Biochemist: The target is an ABM domain-containing protein from Gammaproteobacteria.

Target sequence: MIVIRIRLKVDQENKHALLTHLKTEVQKNKTLSGCLTYSLYQDVSESNTYLLYEEWDNLESFNLYKNSAEFQKIMIALSPLLAGPPDSVYYDSEIVGP

Starting nanobody, numbered sequentially: QVQLVESGGGLVQAGGSLRLSCAVSGRTFYIIFWGWFRQAPGKEREFVATIMDPEGRELYADSVKGRFTISRDTAKNMVFLQMNSLKIEDTALYYCAVFVFEPSSNNGIMRFTIYWGQGTQVTVSS

In silico complex, binder last:
């Protein structure tokens, strides 16, 4: 299972535009083949910091998404809105319990 | 440390053509996104064209489809925008951008970083 966390920072003036794009992306991507989880969270102590959390059943499923026109479109939309580079971490993970 | 330098902007009559170039220099790990954006005075920066690697998938803004062509030379780390049939509304500061997968500074975390050029002015006159 591939686990991905992406930490995003946005200036206050761009927050609404960022959230509009990401809410659409979250709803769409929950239905993608091999996507187990696709969720957006707000840091309760840093209101302009967001976590995009993804789980994919395997690397192949994630690579199909990463190489898609849809991924390219979200990169186009988000790149001018971010306050700095996103911090991304990719894990090859195994469920060890409930 | 990564630097993007645009060139090829200038003044052109409506219906004319320009070719923009962007040279990427400095330390890069892997460029997965090559793009052109533009910003007219008083407006937000808007998407123009991109290539996403490794497939070389091109996307264009609807306003430039059929008139603009993006290309790149990955061996020379250059991206280009051929602009034909220019219109007055194409007047803007044009930026190149690259998306790079590289290490974060002090913690070993990899990140996707977007580097922007300083821009090259395109002015289309009637």
């Amino acid at each position: 299972m591939i686990v991905i966390r992406i930490r995003l920072k946005v200036d206050q003036e761009n927050k609404h535009a960022l959230l509009t794009h990401l809410k659409t992306e979250v709803q769409k991507n929950k239905t993608l083949s091999g996507c187990l989880t696709y969720s957006l969270y707000q840091d309760v102590s840093e209101s302009n910091t967001y976590l995009l959390y993804e789980e994919w059943d395997n690397l192949e499923s994630f690579n199909l998404y990463k190489n898609s026109a849809e991924f390219q479109k979200i990169m186009i939309a988000l790149s001018p809105l971010l306050a700095g580079p996103p911090d991304s971490v990719y894990y090859d993970s195994e469920i060890v319990g409930p | 440390q990564v630097q993007l330098v645009e060139s090829g902007g200038g003044l052109v009559q409506a219906g004319g053509s320009l070719r923009l170039s962007c040279a990427v220099s400095g330390r890069t790990f892997y460029i997965i996104f090559w793009g052109w954006f533009r910003q007219a005075p008083g407006k937000e920066r808007e998407f123009v064209a991109t290539i996403m690697d490794p497939e070389g998938r091109e996307l264009y803004a609807d306003s430039v489809k059929g008139r603009f062509t993006i290309s790149r030379d990955t061996a020379k780390n250059m991206v280009f925008l051929q602009m034909n049939s220019l219109k007055i509304e194409d007047t803007a500061l044009y930026y190149c951008a690259v998306f790079v997968f590289e290490p974060s500074s002090n913690n070993g975390i990899m990140r996707f970083t977007i580097y922007w050029g300083q821009g090259t002015q395109v002015t289309v006159s009637s």

Structural biologist: Every structure and binding outcome here comes from computation rather than experiment.

Biochemist: The first trial is P54V, in the nanobody's CDR2. What happens?

Structural biologist: Predicted affinity is essentially unchanged, so the starting design remains the incumbent. Pro54 only grazes the target's Asn67, and valine finds no lasting partner. Nearby, the binder's Met52 gains contact with Asn67 but loses the target's Phe71.

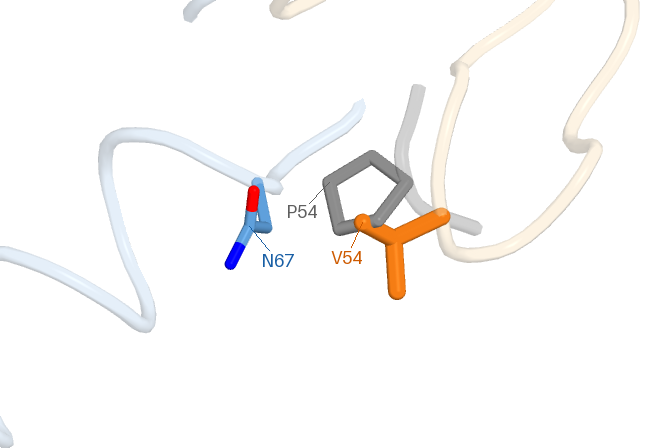
P54V beside the target's Asn67, with the old side chain gray, the new one orange and target residues blue. These views use one predicted model apiece and draw its polar contacts as dashes; the text counts only contacts that most of the models share.

Biochemist: What about F99W, in CDR3?

Structural biologist: The modelled interface improves, and this becomes the incumbent. Phe99 rests against the target's helical Met75. Tryptophan keeps that contact, reaches Leu78, Ser79, Leu82 and Pro86, and hydrogen-bonds to Ser79. Its larger ring probably covers this mostly nonpolar patch better, and offers an NH that phenylalanine lacks.

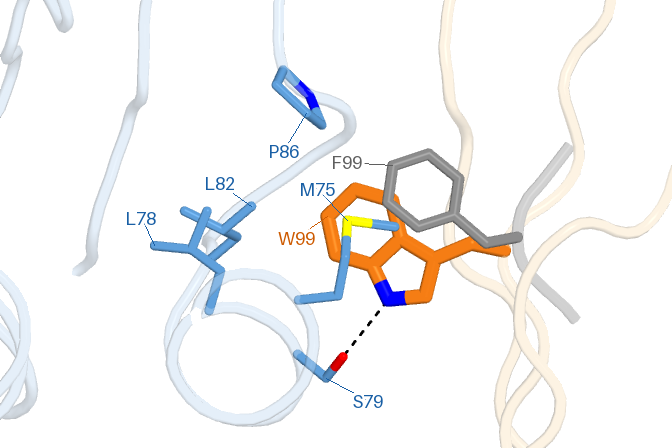
F99W with the target's Met75, Leu78, Ser79, Leu82 and Pro86.

Biochemist: With Trp99 in place, how does I32N in CDR1 fare?

Structural biologist: The calculation is about neutral, and the incumbent stays. Ile32 leans on the target's Met75, whereas asparagine makes no persistent contact. The binder's Trp99 also loses Leu78, Leu82 and Pro86, so the contacts don't explain the even result.

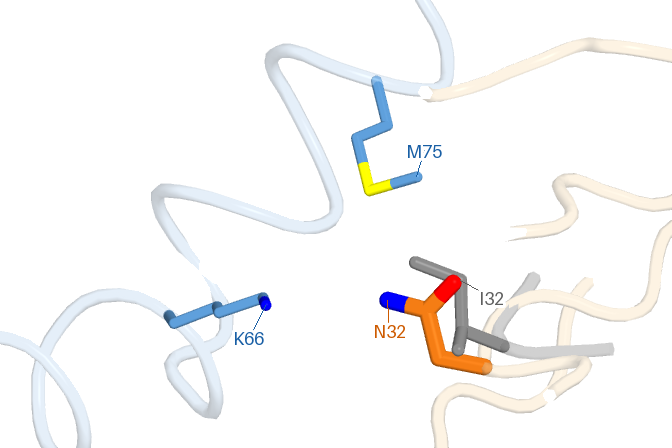
I32N with the target's Lys66 and Met75.

Biochemist: And R57L, in CDR2?

Structural biologist: It is strongly disfavored by the calculation. Arg57 lies against the target's Ala69 and Gln72, with a backbone hydrogen bond to the latter. Leucine yields no reliable binding arrangement, so I can't trace what gives way.

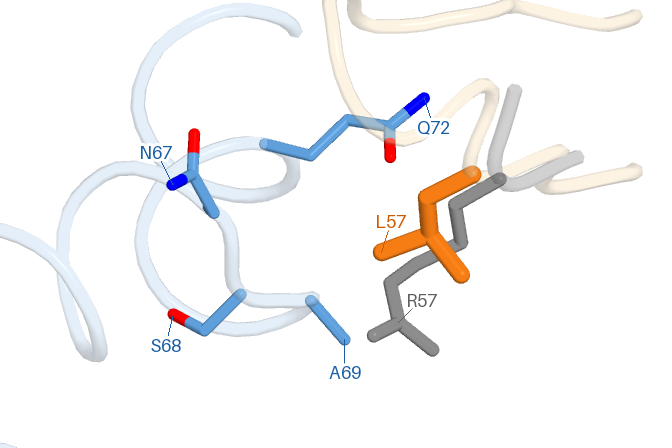
R57L with the target's Asn67, Ser68, Ala69 and Gln72.

Biochemist: What does W99L do?

Structural biologist: Predicted affinity is far lower, and Trp99 stays. The nanobody can no longer be placed with confidence. Leucine lacks tryptophan's reach across the target's Met75 patch and cannot replace its hydrogen bond to Ser79. Since phenylalanine supports a complex, ring size probably matters.

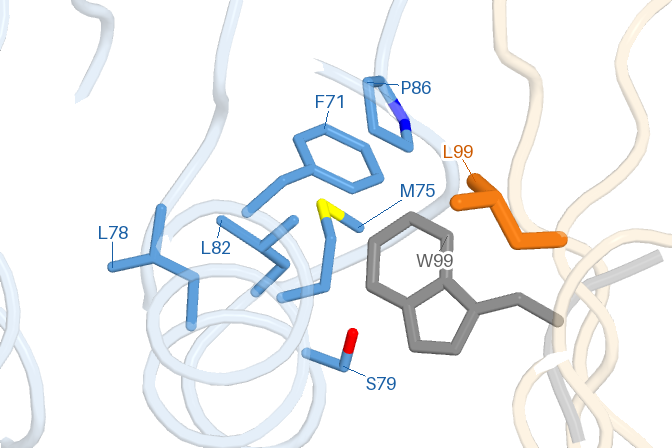
W99L with the target's Phe71, Met75, Leu78, Ser79, Leu82 and Pro86.

Biochemist: Now P54V comes up again, this time alongside Trp99.

Structural biologist: The modelled interface improves greatly, making F99W/P54V the incumbent. Valine still has no stable contact where proline brushed the target's Asn67, but the nanobody repositions. Its Ile32 meets the target's Lys66, and its Phe33 trades Ile76 for Phe71 and Gln72. Removing proline's backbone constraint may allow a fit that only pays off with Trp99.

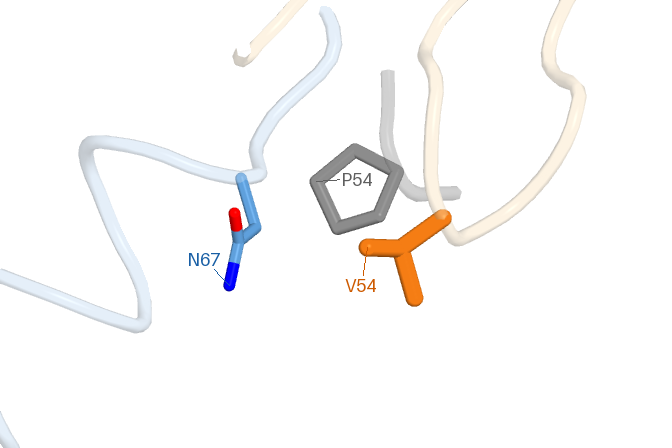
P54V beside the target's Asn67.

Biochemist: How does I32N behave on that background?

Structural biologist: It is computed to be highly unfavorable, so Ile32 stays. Isoleucine packs against the target's Lys66, presumably along its hydrocarbon stem, while asparagine merely skims Lys66 and Asn67. Farther off, the binder's Ile109 loses its backbone hydrogen bond with Tyr90, on a target strand.

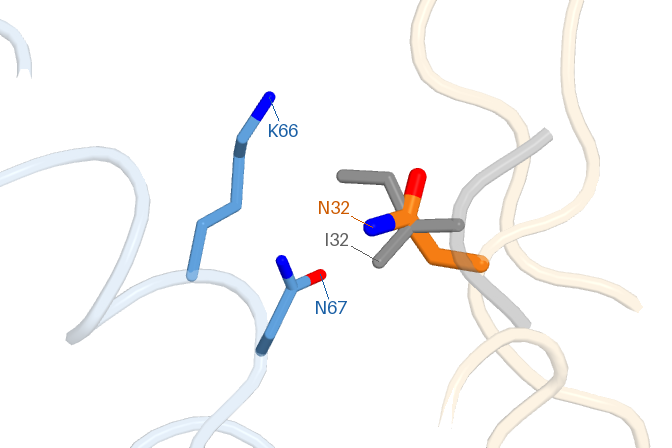
I32N with the target's Lys66 and Asn67.

Biochemist: What about I114L, in CDR3?

Structural biologist: The modelled interface deteriorates sharply. Ile114 touches the target's Ser79 and Pro86, but leucine keeps only Ser79, and the Ile109 bond to the target's Tyr90 disappears again. The two side chains are isomers, so the branch position probably matters.

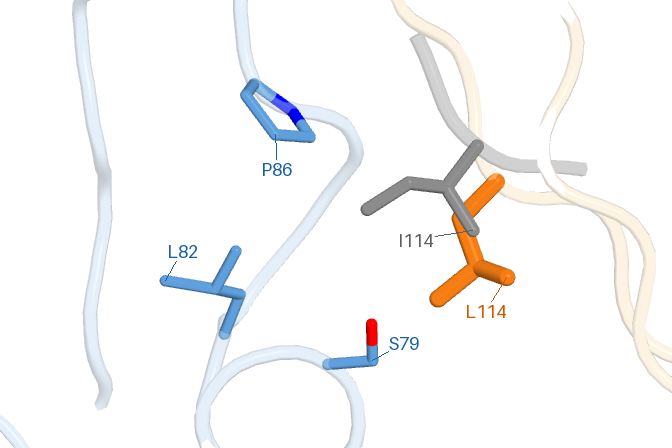
I114L with the target's Ser79, Leu82 and Pro86.

Biochemist: And M52N, in CDR2?

Structural biologist: Predicted affinity is much lower. Met52 sits against the target's Asn67, whereas the shorter asparagine hardly reaches Asn67 or Gln72. The binder's Ile32 also loses Lys66, and its Phe101 loses Phe62. On this background, methionine may help seat the neighboring loops.

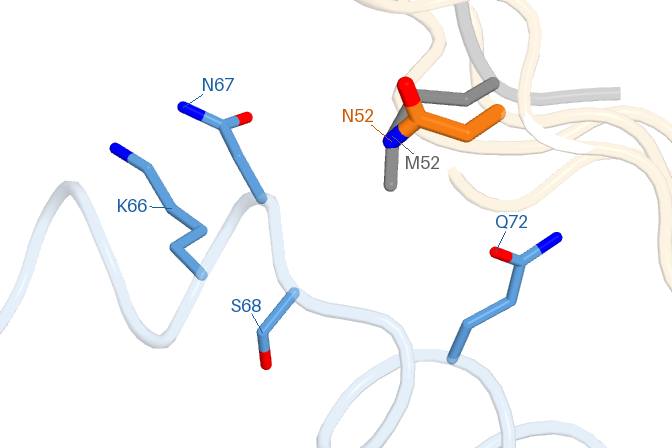
M52N with the target's Lys66, Asn67, Ser68 and Gln72.

Biochemist: What does F33N do in CDR1?

Structural biologist: The calculation heavily disfavors it. Phe33 covers the target's Phe71, Gln72 and Met75, and with asparagine no dependable complex emerges. A small polar amide is probably a poor substitute for a ring on this largely hydrophobic helix face.

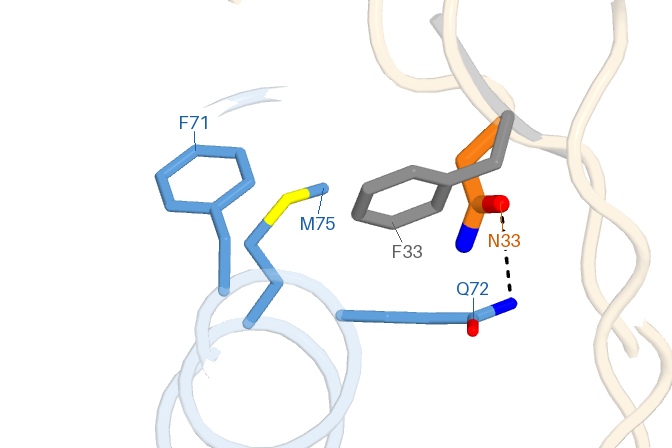
F33N with the target's Phe71, Gln72 and Met75.

Biochemist: Next is a combination, M52N/R57I/I114L.

Structural biologist: The modelled interface deteriorates greatly, and the incumbent holds. The nanobody shifts, and Asn52 hydrogen-bonds to the backbone of the target's Asn67. Ile57 touches Ser68 and Ala69 and keeps its backbone bond to Gln72, but lacks arginine's side-chain bonds to Asn67 and Gln72. Leu114 again misses Pro86. No single mutation can be assigned the blame.

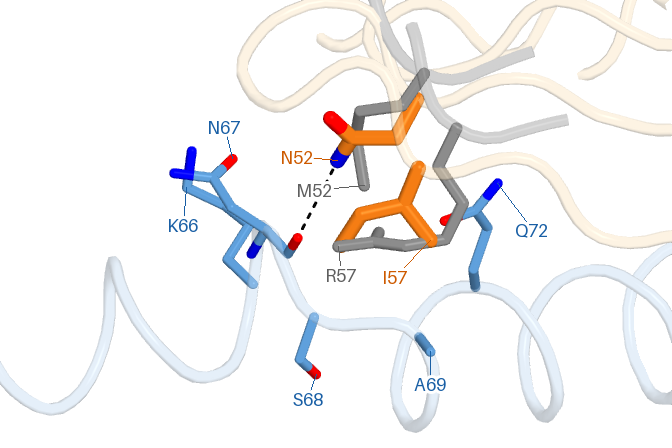
R57I and M52N with the target's Lys66, Asn67, Ser68, Ala69 and Gln72.

Biochemist: How about F33L?

Structural biologist: That is computed to be very unfavorable. Leucine keeps the target's Gln72 but loses Phe71 and Met75. Although the binder's Arg111 gains a salt bridge with the target's Asp87, it doesn't compensate. Taken with F33N, this suggests the position needs a broad ring, beyond being hydrophobic.

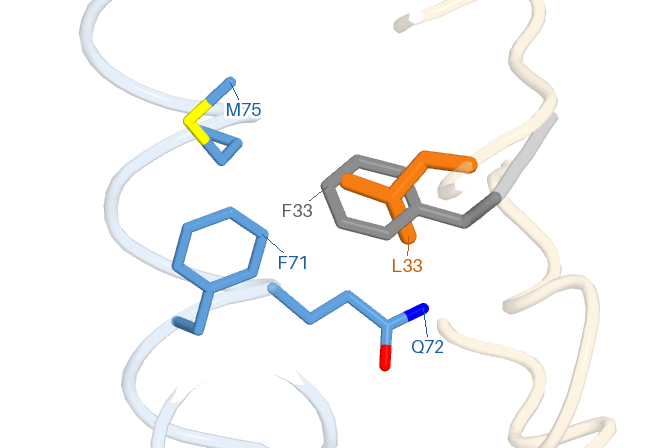
F33L with the target's Phe71, Gln72 and Met75.

Biochemist: What about M52N/F112L/I114L, spanning CDR2 and CDR3?

Structural biologist: Predicted affinity falls a long way. Leu112 retains the target's Phe71 and Met75 but loses phenylalanine's contact with Tyr90, and its backbone bond moves from Ser88 to Pro86. Asn52 scarcely meets the target, and Leu114 touches only Ser79. Those two mutations are each disfavored alone, so the effect of F112L is unresolved.

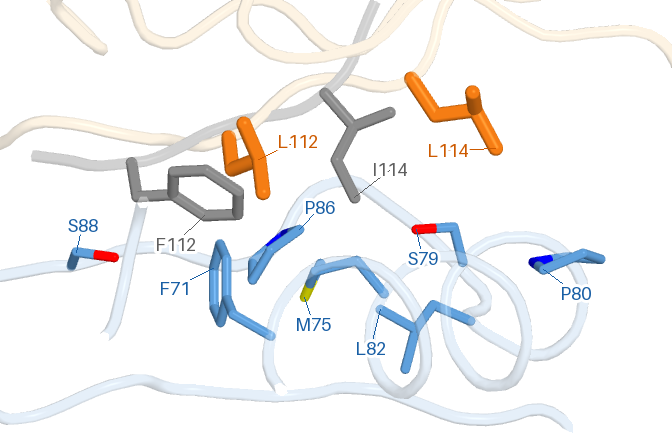
F112L and I114L with the target's Phe71, Met75, Ser79, Pro80, Leu82, Pro86 and Ser88.

Biochemist: And F101I, in CDR3?

Structural biologist: The modelled interface deteriorates, though less drastically. Phe101 spans the target's helical Phe62 and Lys66 and the strand residue Tyr90. Isoleucine holds only Lys66, probably because it is too short to bridge the two aromatic rings.

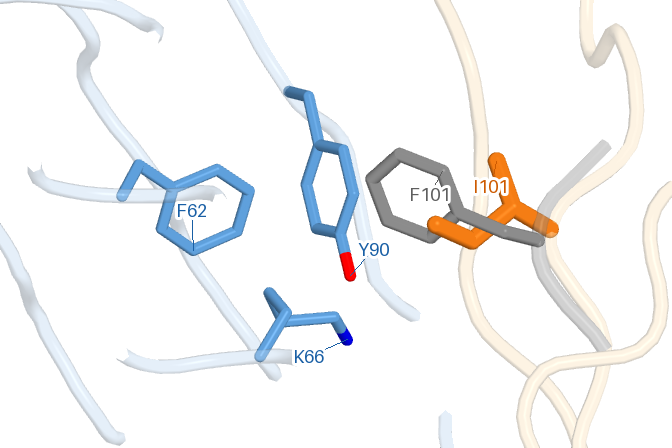
F101I with the target's Phe62, Lys66 and Tyr90.

Biochemist: What does F101W do at the same position?

Structural biologist: It is strongly disfavored by the calculation, so Phe101 stays. Tryptophan keeps the target's Phe62 and Tyr90 but gives up Lys66, while the binder's Ile109 loses Asp92 and its backbone bond to Tyr90. With smaller and larger residues both disfavored, the site seems sized for phenylalanine.

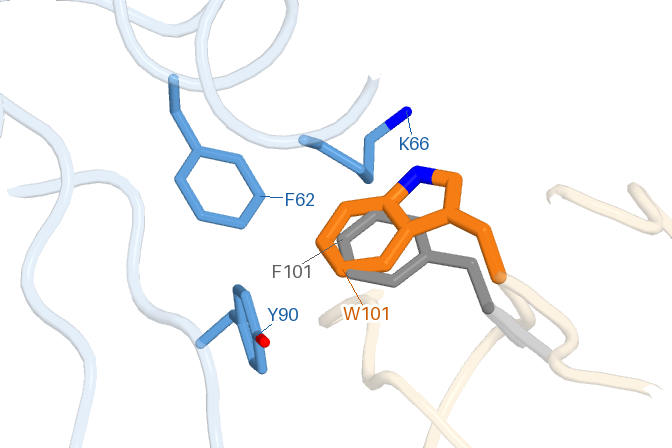
F101W with the target's Phe62, Lys66 and Tyr90.

Biochemist: How does F112W fare?

Structural biologist: Predicted affinity drops steeply. Tryptophan keeps the target's Phe71 and Met75 and adds Lys66, but loses Tyr90 and the backbone bond to Ser88. The binder's Ile109 also loses its bond to Tyr90. The extra bulk may lever CDR3 away from the target's strand.

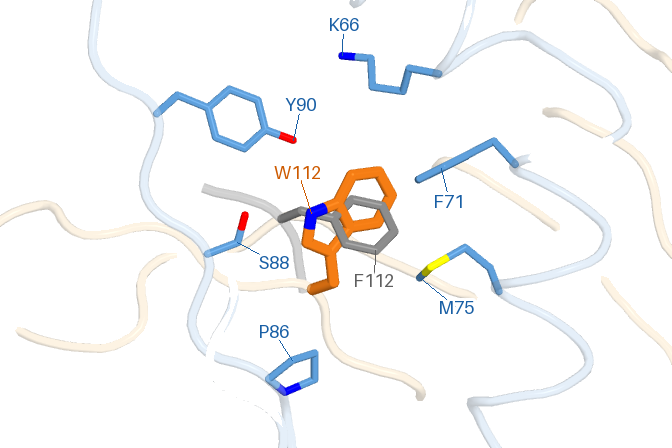
F112W with the target's Lys66, Phe71, Met75, Pro86, Ser88 and Tyr90.

Biochemist: What about R57T?

Structural biologist: It is computed to be highly unfavorable. Arg57 rests on the target's Ala69 and hydrogen-bonds to Gln72 and the Asn67 backbone, while threonine only grazes Gln72. Like leucine and isoleucine, it lacks arginine's combination of length and a hydrogen-bonding tip, which this site appears to need.

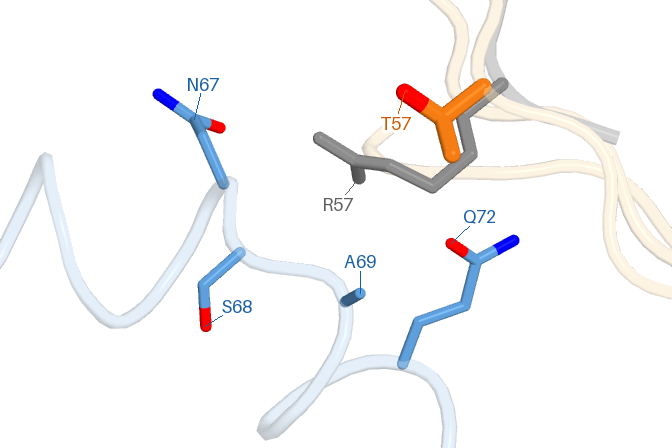
R57T with the target's Asn67, Ser68, Ala69 and Gln72.

Biochemist: And I32N/M52N/N107R, with a mutation in each CDR?

Structural biologist: The modelled interface improves, giving a new incumbent. Asn32 replaces isoleucine's packing on the target's Lys66 with a hydrogen bond to its backbone. Asn52 only brushes Asn67 and Gln72, and Arg107, like the asparagine before it, hardly reaches Tyr91. The binder's Phe101 gains Phe71, and its Met110 gains Phe62. I32N and M52N are each disfavored alone on this background, and N107R is never isolated, so the credit belongs to the combination.

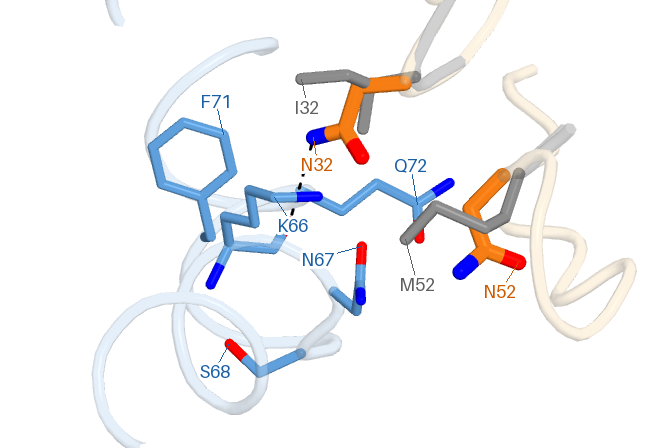
M52N and I32N with the target's Lys66, Asn67, Ser68, Phe71 and Gln72.

Biochemist: Which design is best overall?

Structural biologist: That one, carrying I32N/M52N/P54V/F99W/N107R. Its modelled interface is confident and far better than the starting one.

Final sequence: QVQLVESGGGLVQAGGSLRLSCAVSGRTFYINFWGWFRQAPGKEREFVATINDVEGRELYADSVKGRFTISRDTAKNMVFLQMNSLKIEDTALYYCAVWVFEPSSNRGIMRFTIYWGQGTQVTVSS

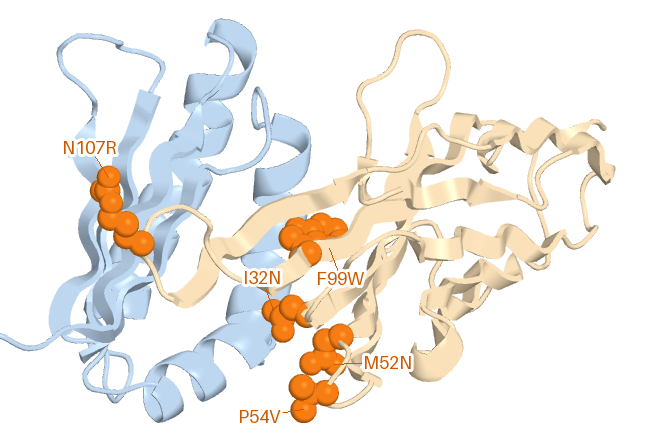
The final complex, with the target pale blue, the binder pale orange and side chains that differ from the start as orange spheres.

Biochemist: So what does this target want from a binder?

Structural biologist: The predictions favor aromatic side chains of the right size over its helical surface. The binder's Phe33 covers Phe71, Gln72 and Met75, while Trp99 covers Met75, Ile76 and Ser79 and hydrogen-bonds to Ser79. Phe101 and Phe112 bridge from helical residues to the target's Tyr90. The binder's Ile114 fits against Ser79 and Pro86, and its framework Phe37 and Phe47 rest on Ile76.

They also favor hydrogen bonds around that core. The binder's long Arg57 engages the target's Asn67 and Gln72, with Thr50 also bonding to Gln72. The backbones of the binder's Ile109, Met110 and Phe112 bond to the target's strand at Tyr90 and Ser88, and many disfavored mutations disturb that pairing.

The calculations argue against smaller residues at binder positions 33, 57, 99 and 101, tryptophan at 101 or 112, and leucine at 114. Valine at 54 is favored only alongside Trp99, and asparagines at 32 and 52 only when introduced together with Arg107, so those choices need judging in context.